# Tuning a minibinder against a sucraseferredoxin-like protein

The starting design was a 75-residue minibinder directed at a sucraseferredoxin-like protein from Agaricomycetes, or possibly one domain of it.

Target sequence: MAIISTGKSDWDIEVTWTKGSLASYLSRVKTKSKPWGSLTSSPAASASDPNTPPVKPVSGVFASTSSSWLSILNGSHATLCDDPTSGSSSSHAPPHETVLVFPDYTLVTGVGRTQADAQALYDTALAPGASPGNTPPEMGTWVIPYGVVILLCSHKRRDNRCAIAAKTLETSFCQVLGSRGWQADTRLEDPTVEMGSDPLEAFKGTVEEKEAHIRSQLKGLQNEKRALILKNSHMGGHKFAGNCIIYTPAGFGVWYGRVTPHEVEAIVSQTIEGGKILPKLLRGGVNISKPGCQSLNEW

Starting binder: MKYSSFFFFIEAYDKGGKISGEEFKKDFKAWFDEVLPNLIEPELVKKMEKVLDKIEPKDLSPEDFLDKLKEKVGL

Here is the predicted structure of the unmutated complex.
């Protein structure tokens, strides 16, 4: 899933119809070079670690195998990283976007609104088997610095009920998270200013050392009681308001529907903190098929 | 990386005919047998075990199948 910065929550009915948008360019990327559904080309077979427990295969729609589908959404977050050259002239700098990438739990800055940058973003960060932190020199990748990302469907032009529900749910999530010792933010932190960190592309080491570094950062975030709450464009195929997507550093995603303020405490305590599923609300997920785990938060 | 593969089953629930209610019931039961009991309340596991095989999936979307399961277990 790719979530593109817009700084707003009022978008065109189809986000890929906005001429000159990154969403439009991403809808046209070339994907034909790799078979998406081949079980015989599984990366697990080529990357097996002798210390990895045997995974019992869960077949079909709940399998851990890659989907052939890329979800392209708009998000309410503002773009990050002022280019010093763009900041000085402001009116002549090319517009750059910040893209949240799930389930990798990363953000990519400096993505230009061009077909070339959309294709580069896809090839280096969104394609199956793409490793985080390998974007072109004008882009940068960071791990999302939050213990959870909560996405509220708020596409007013698609469904006004979703926009109304998202406002109410944002307030309820902030209240429940606050009461449980979380800091709830509705604005994405700038990693170049507030964290003072280099992008993952600046990491010096082997591929394996870089992957271990990323895993270490993600594992550290399990103890981080900071939540990011954003609004997202419509994903399609809904009957009811109250759509909520939860992504965590553990690499699972859960989609809930018909969420009201009454369920928010259970979502925070059971799903976010406990790594448990609420079957009443369940509409979908990613990496929810971890055999032998007692919690989705297990590594 | 542990995120080298994932799936979205929301598309499988959509009215596009990508997966039948029969295929979804089979896949849900496989997931239930191996994973889901560890992720939900034990009393709900007992209720689901009693009713899951009794739901006729014919002409049901995946969403309608889940709605029937929820109804029969009292959710």

The binder's Phe6 to Ile10 lay against target Phe62, Trp255 and the strand from Arg283 to Val286. From its second helix, Trp31 reached target Phe62, Ile277, Leu282, Ile288 and Ser289, while Leu39 made a backbone hydrogen bond with target Ile277. Binder Ile40, Leu44, Met48 and Leu75 gathered around target Pro279.

All structures and binding outcomes here were computed, and none was measured experimentally. Each variant was built on and compared with the current lead, initially the starting design.

## Valine 35 to methionine, leucine 39 to histidine

This variant was expected to reduce affinity sharply. Binder Val35 had touched target Ser289, and Leu39 had rested against target Ile277, Ser295 and Leu296. No reliable pose emerged afterward. Polar histidine may suit that largely hydrophobic patch poorly, although the longer methionine could also be responsible.

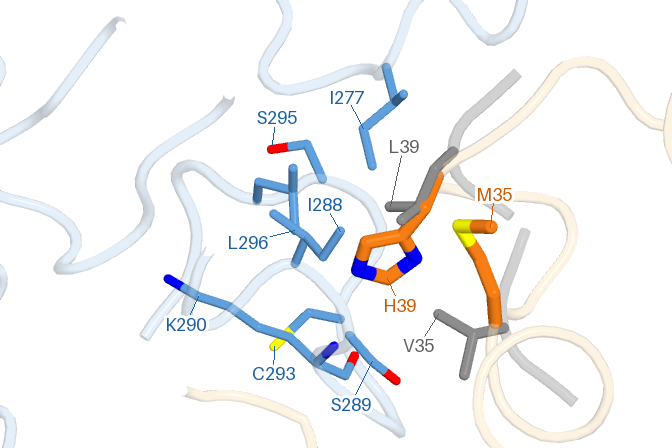
Leucine 39 to histidine and valine 35 to methionine near target Ile277, Ser289 and Leu296, with old side chains gray, new ones orange and target residues blue. Throughout, dashed lines are the polar contacts of just the one model drawn; a bond that most other predictions lack is treated as absent in the text.

## Isoleucine 10 to phenylalanine, isoleucine 40 to leucine

A large loss of affinity was predicted for this pair. Binder Ile10 had contacted target Trp255, and Ile40 had met target Ile277 and Pro279. The variant could not be placed with confidence. Both mutations preserved hydrophobicity, so shape may have been the difficulty.

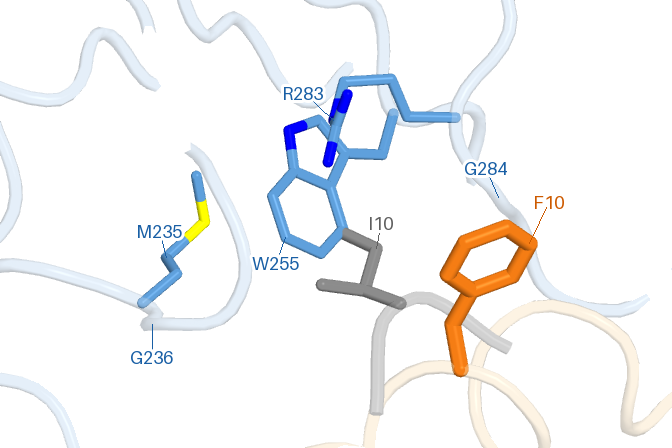
Isoleucine 10 to phenylalanine, with target Met235, Trp255 and Arg283.

## Phenylalanine 6 to aspartate, lysine 70 to leucine

Together, these mutations were expected to enhance affinity. Binder Phe6 had simply leaned on target Val286. Asp6 kept that contact and hydrogen-bonded to Ser289 and the target backbone from Asn287 to Ser289. Leu70 gave up the lysine's hydrogen bond to target Lys280 but packed against both that residue and Pro279.

A carboxylate suits exposed backbone amides, and leucine suits a proline ring, so either could have helped. This variant became the current lead.

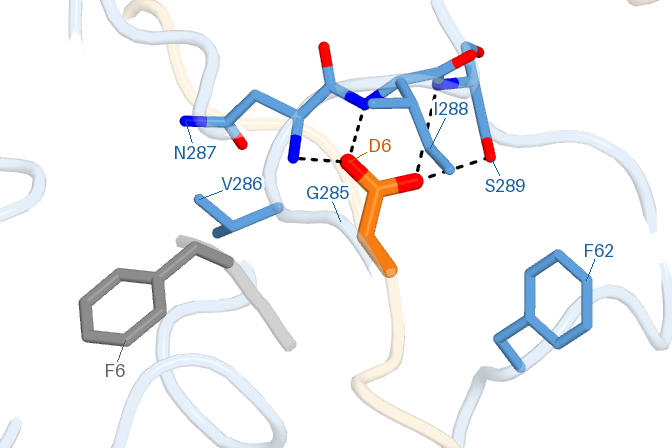
Phenylalanine 6 to aspartate beside target Val286 to Ser289, with the old binder overlaid on the new pose.

## Aspartate 6 to phenylalanine, leucine 44 to glutamate

Affinity was expected to fall with this combination. The restored Phe6 contacted target Val61, Phe62, Ile288 and Ser289 without the aspartate's hydrogen bonds, while Glu44 put a charge against nonpolar target Pro279. The binder shifted, gaining salt bridges to target Lys239 but losing the contact between its Trp31 and target Phe62.

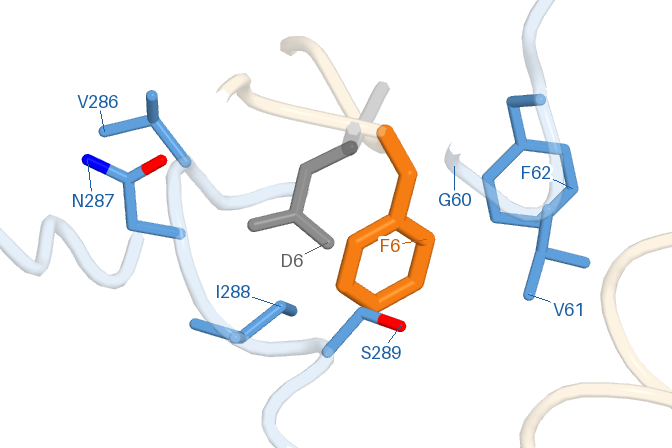
Aspartate 6 to phenylalanine, with target Val61, Phe62, Ile288 and Ser289.

## Isoleucine 19 to asparagine, tryptophan 31 to asparagine

The two asparagines were expected to reduce affinity severely, and no dependable pose was found. Binder Ile19 had touched only target Thr65, whereas Trp31 had spanned a broad hydrophobic patch and hydrogen-bonded to the backbone of target Ile288. Losing that large ring was the likelier cause.

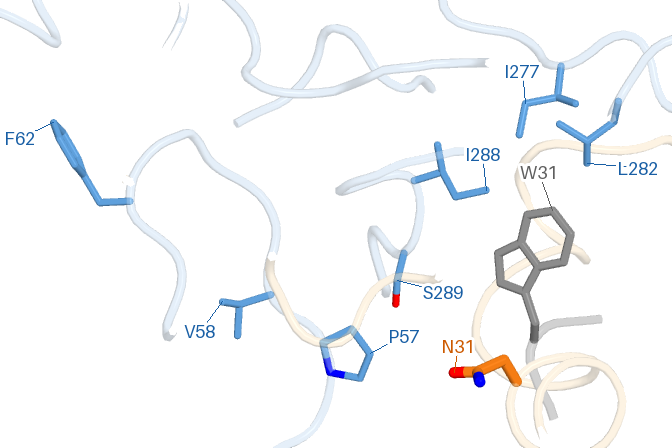
Tryptophan 31 to asparagine, with target Phe62, Ile277, Leu282 and Ile288.

## Lysine 15 to glutamate, alanine 30 to glutamine

The prediction here was reduced affinity. Binder Lys15 had no stable partner, and Glu15 only grazed target Gly237. Gln30 packed against target Val61, which the alanine had merely brushed. The pose moved and binder Leu75 left target Lys280, but the contacts offered no clear explanation.

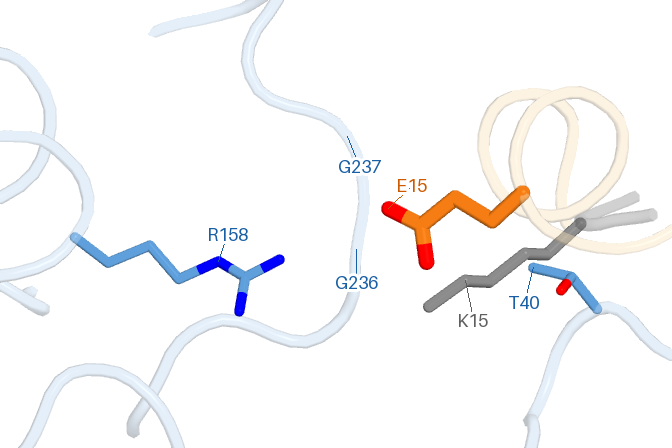
Lysine 15 to glutamate, with target Arg158, Gly236 and Gly237.

## Phenylalanine 9 to lysine, glutamate 63 to tyrosine

This pairing was expected to reduce affinity. Binder Phe9 had lain on target Arg283 and Gly284; in a shifted pose, Lys9 reached target Trp255 and the Met235 backbone instead. Tyr63 exchanged a salt bridge with target Lys239 for packing on Phe240 and a hydrogen bond to Arg283. Adding a positive charge and removing a negative one may have been unfavorable near these basic residues.

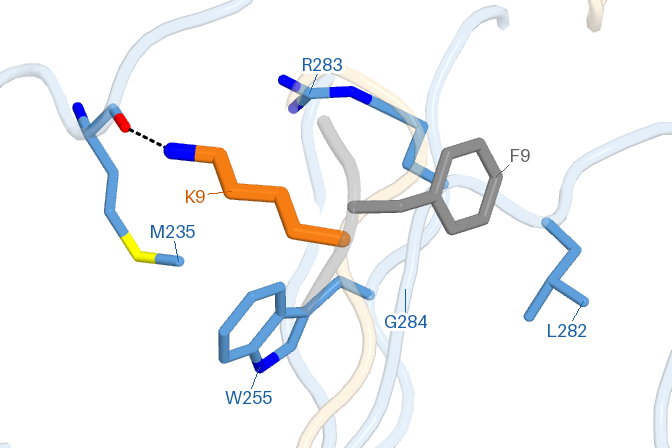
Phenylalanine 9 to lysine, with target Met235, Trp255, Arg283 and Gly284.

## Serine 5 to asparagine, leucine 66 to tyrosine

Enhanced affinity was predicted for this variant. Binder Ser5 had skimmed target Phe62 and Ala63, whereas Asn5 settled against target Ser66. Leu66 had hardly reached target Leu282, but Tyr66 packed on it and hydrogen-bonded to the backbone of target Pro279, a dual role suited to a ring bearing a hydroxyl.

The pose also shifted, bringing binder Lys15 onto target Trp69. Neither mutation could be credited alone, and both were carried forward in the current lead.

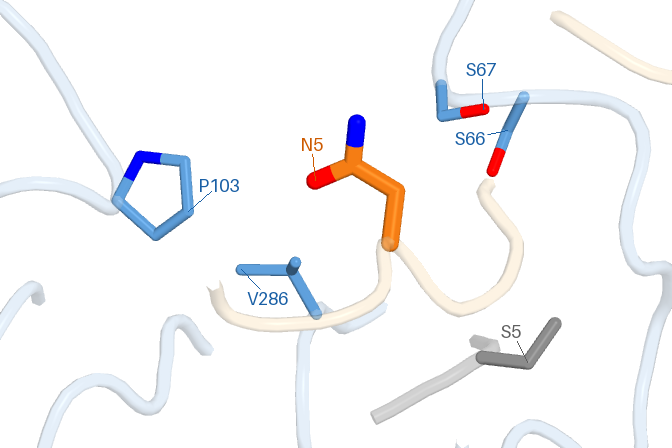
Serine 5 to asparagine near target Ser66 and Pro103, with the old binder overlaid on the new pose.

## Aspartate 6 to phenylalanine, leucine 44 to aspartate

These mutations were expected to leave affinity about the same, and were not kept. Binder Phe6 traded hydrogen bonds to target Ile288 and Ser289 for contact with target Phe62, while Asp44 scarcely reached target Pro279. Neither Asp6 nor Leu44 therefore seemed indispensable in this background.

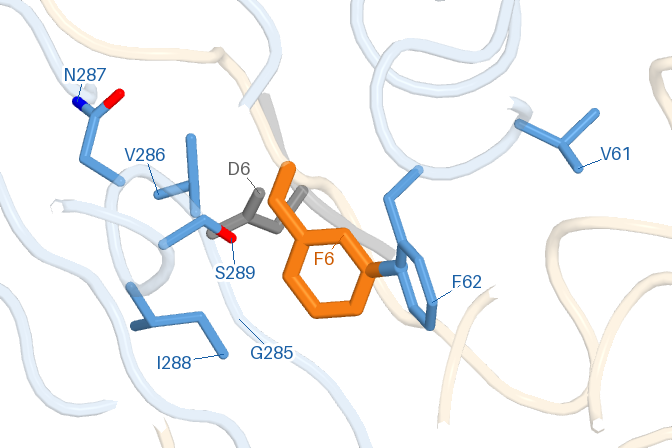
Aspartate 6 to phenylalanine, with target Phe62 and Val286 to Ser289.

## Tyrosine 3 to leucine, leucine 75 to valine

Little change in affinity was expected. Binder Tyr3 had rested on target Pro103 and Asn287, whereas Leu3 made only glancing contacts. Val75 retained the leucine's contact with target Lys280. The pose adjusted, with gains and losses elsewhere that may have balanced, and the current lead stayed.

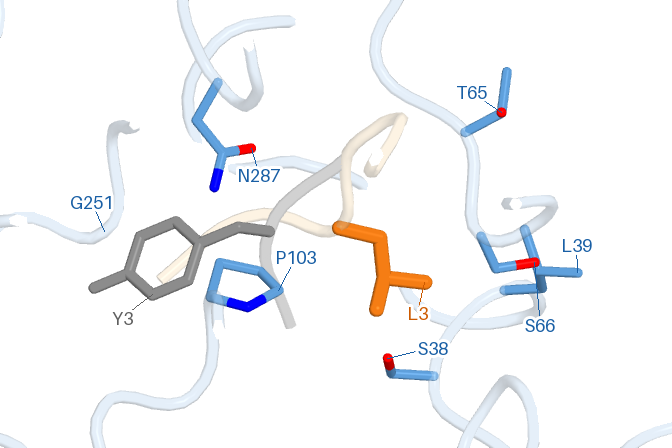
Tyrosine 3 to leucine, with target Thr65, Pro103 and Asn287.

## Lysine 2 to asparagine, serine 4 to valine

Predicted affinity was essentially unchanged, so neither mutation was adopted. Binder position 2 had no lasting target contact before or after. Position 4 hydrogen-bonded to target Asn287 through its backbone, which valine could do as readily as serine.

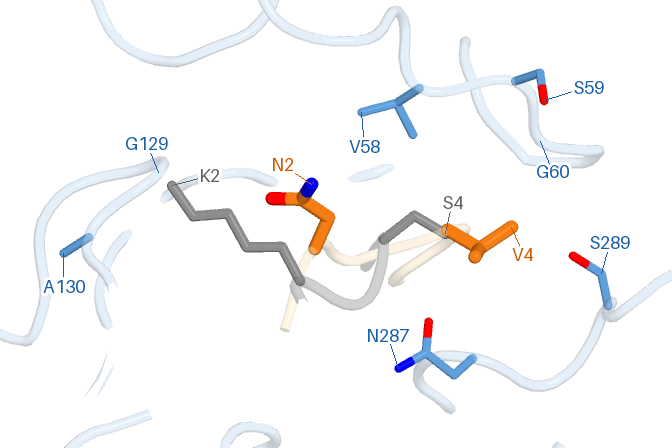
Serine 4 to valine and lysine 2 to asparagine, with target Val58, Asn287 and Ser289.

## Phenylalanine 7 to glutamine, phenylalanine 28 to alanine

Replacing both rings was expected to reduce affinity greatly. Binder Phe7 had packed against target Phe62 and formed a backbone hydrogen bond with target Gly285; Gln7 kept only faint contacts. Position 28 was marginal to the interface in either form, although alanine might have left a cavity within the binder.

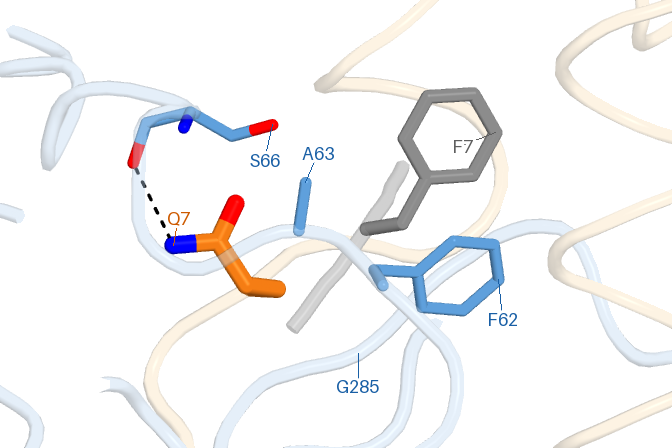
Phenylalanine 7 to glutamine, with target Phe62, Ser66 and Gly285.

## Phenylalanine 9 to tyrosine, isoleucine 10 to phenylalanine

This variant was expected to hold affinity roughly steady, and was set aside. As the pose shifted, binder Tyr9 lost the phenylalanine's packing and backbone hydrogen bond with target Arg283. Phe10 moved onto that arginine, perhaps compensating, where Ile10 had only skirted target Gly236 and Gly237.

Tolerance of Phe10 cast suspicion on isoleucine 40 to leucine in the earlier pairing, though the backgrounds differed.

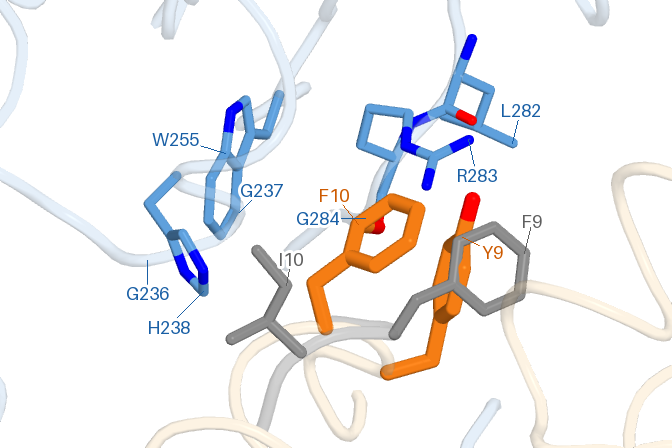
Phenylalanine 9 to tyrosine and isoleucine 10 to phenylalanine, with target Gly236, Gly237 and Arg283.

## Leucine 39 to phenylalanine, leucine 70 to arginine

A drop in affinity was expected from this pair. Binder Phe39 preserved the leucine's contacts and added target Cys293 and Gln294. Arg70 hydrogen-bonded to the backbone of target Lys280, but left Pro279 and approached positively charged Arg258. Binder Asp67 also lost its salt bridge to target Arg283. Charge repulsion was a plausible cause, though the bulkier Phe39 could not be excluded.

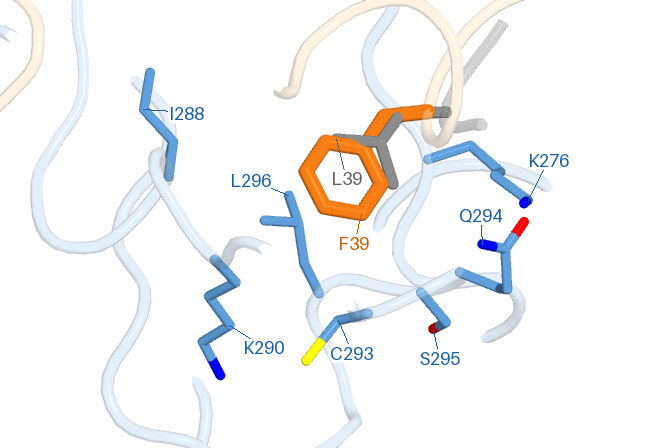
Leucine 39 to phenylalanine, with target Cys293, Gln294, Ser295 and Leu296.

## Lysine 15 to tyrosine, leucine 36 to methionine

These mutations were expected to reduce affinity substantially. Binder Tyr15 stayed on target Trp69, and Met36 reached target Pro279, whereas Leu36 had just grazed target Ile277. Binder Trp31 lost target Val61 and Leu75 lost target Lys280, but other contacts formed, leaving the size of the decline unexplained.

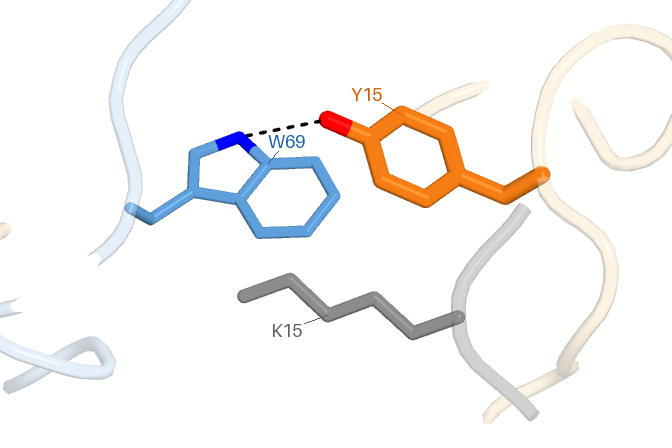
Lysine 15 to tyrosine beside target Trp69, with the old binder overlaid on the new pose.

## The resulting design

The best design carried serine 5 to asparagine, phenylalanine 6 to aspartate, leucine 66 to tyrosine and lysine 70 to leucine. Its interface was modelled with confidence, and its predicted affinity was far above that of the starting design.

Final binder: MKYSNDFFFIEAYDKGGKISGEEFKKDFKAWFDEVLPNLIEPELVKKMEKVLDKIEPKDLSPEDFYDKLLEKVGL

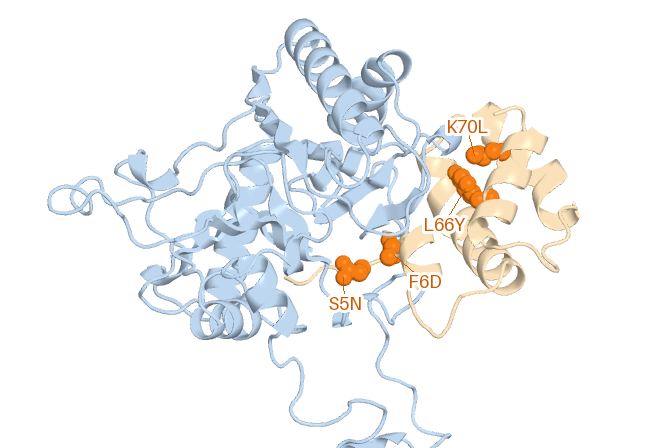
The whole final complex, with the target pale blue, the binder pale orange and side chains that differ from the start as orange spheres.

## What this target wants from a binder

The predictions favored a hydrophobic center, with binder Trp31 covering target Phe62, Ile277, Leu282 and Ile288, Phe7 against target Phe62, and aliphatic Leu39 and Ile40 around target Ile277. Backbone hydrogen bonds from binder positions 7, 9 and 39 accompanied that packing.

Near target Pro279, they favored a tyrosine at binder position 66 that could both pack and hydrogen-bond, and a leucine at 70. Acidic side chains at 63 and 67 complemented target Arg283. Binder Asn5 and Asp6 suited the polar edge, although the aspartate appeared replaceable, and positions 2 to 4 and 75 tolerated change.

The predictions disfavored variants with polar replacements at binder positions 7, 31 or 39, or with positive charge introduced near target Arg258 and Arg283. Those altering Lys15, Leu36 or Ile40 also fared poorly. Because every mutation came with a partner, these preferences remain inferences.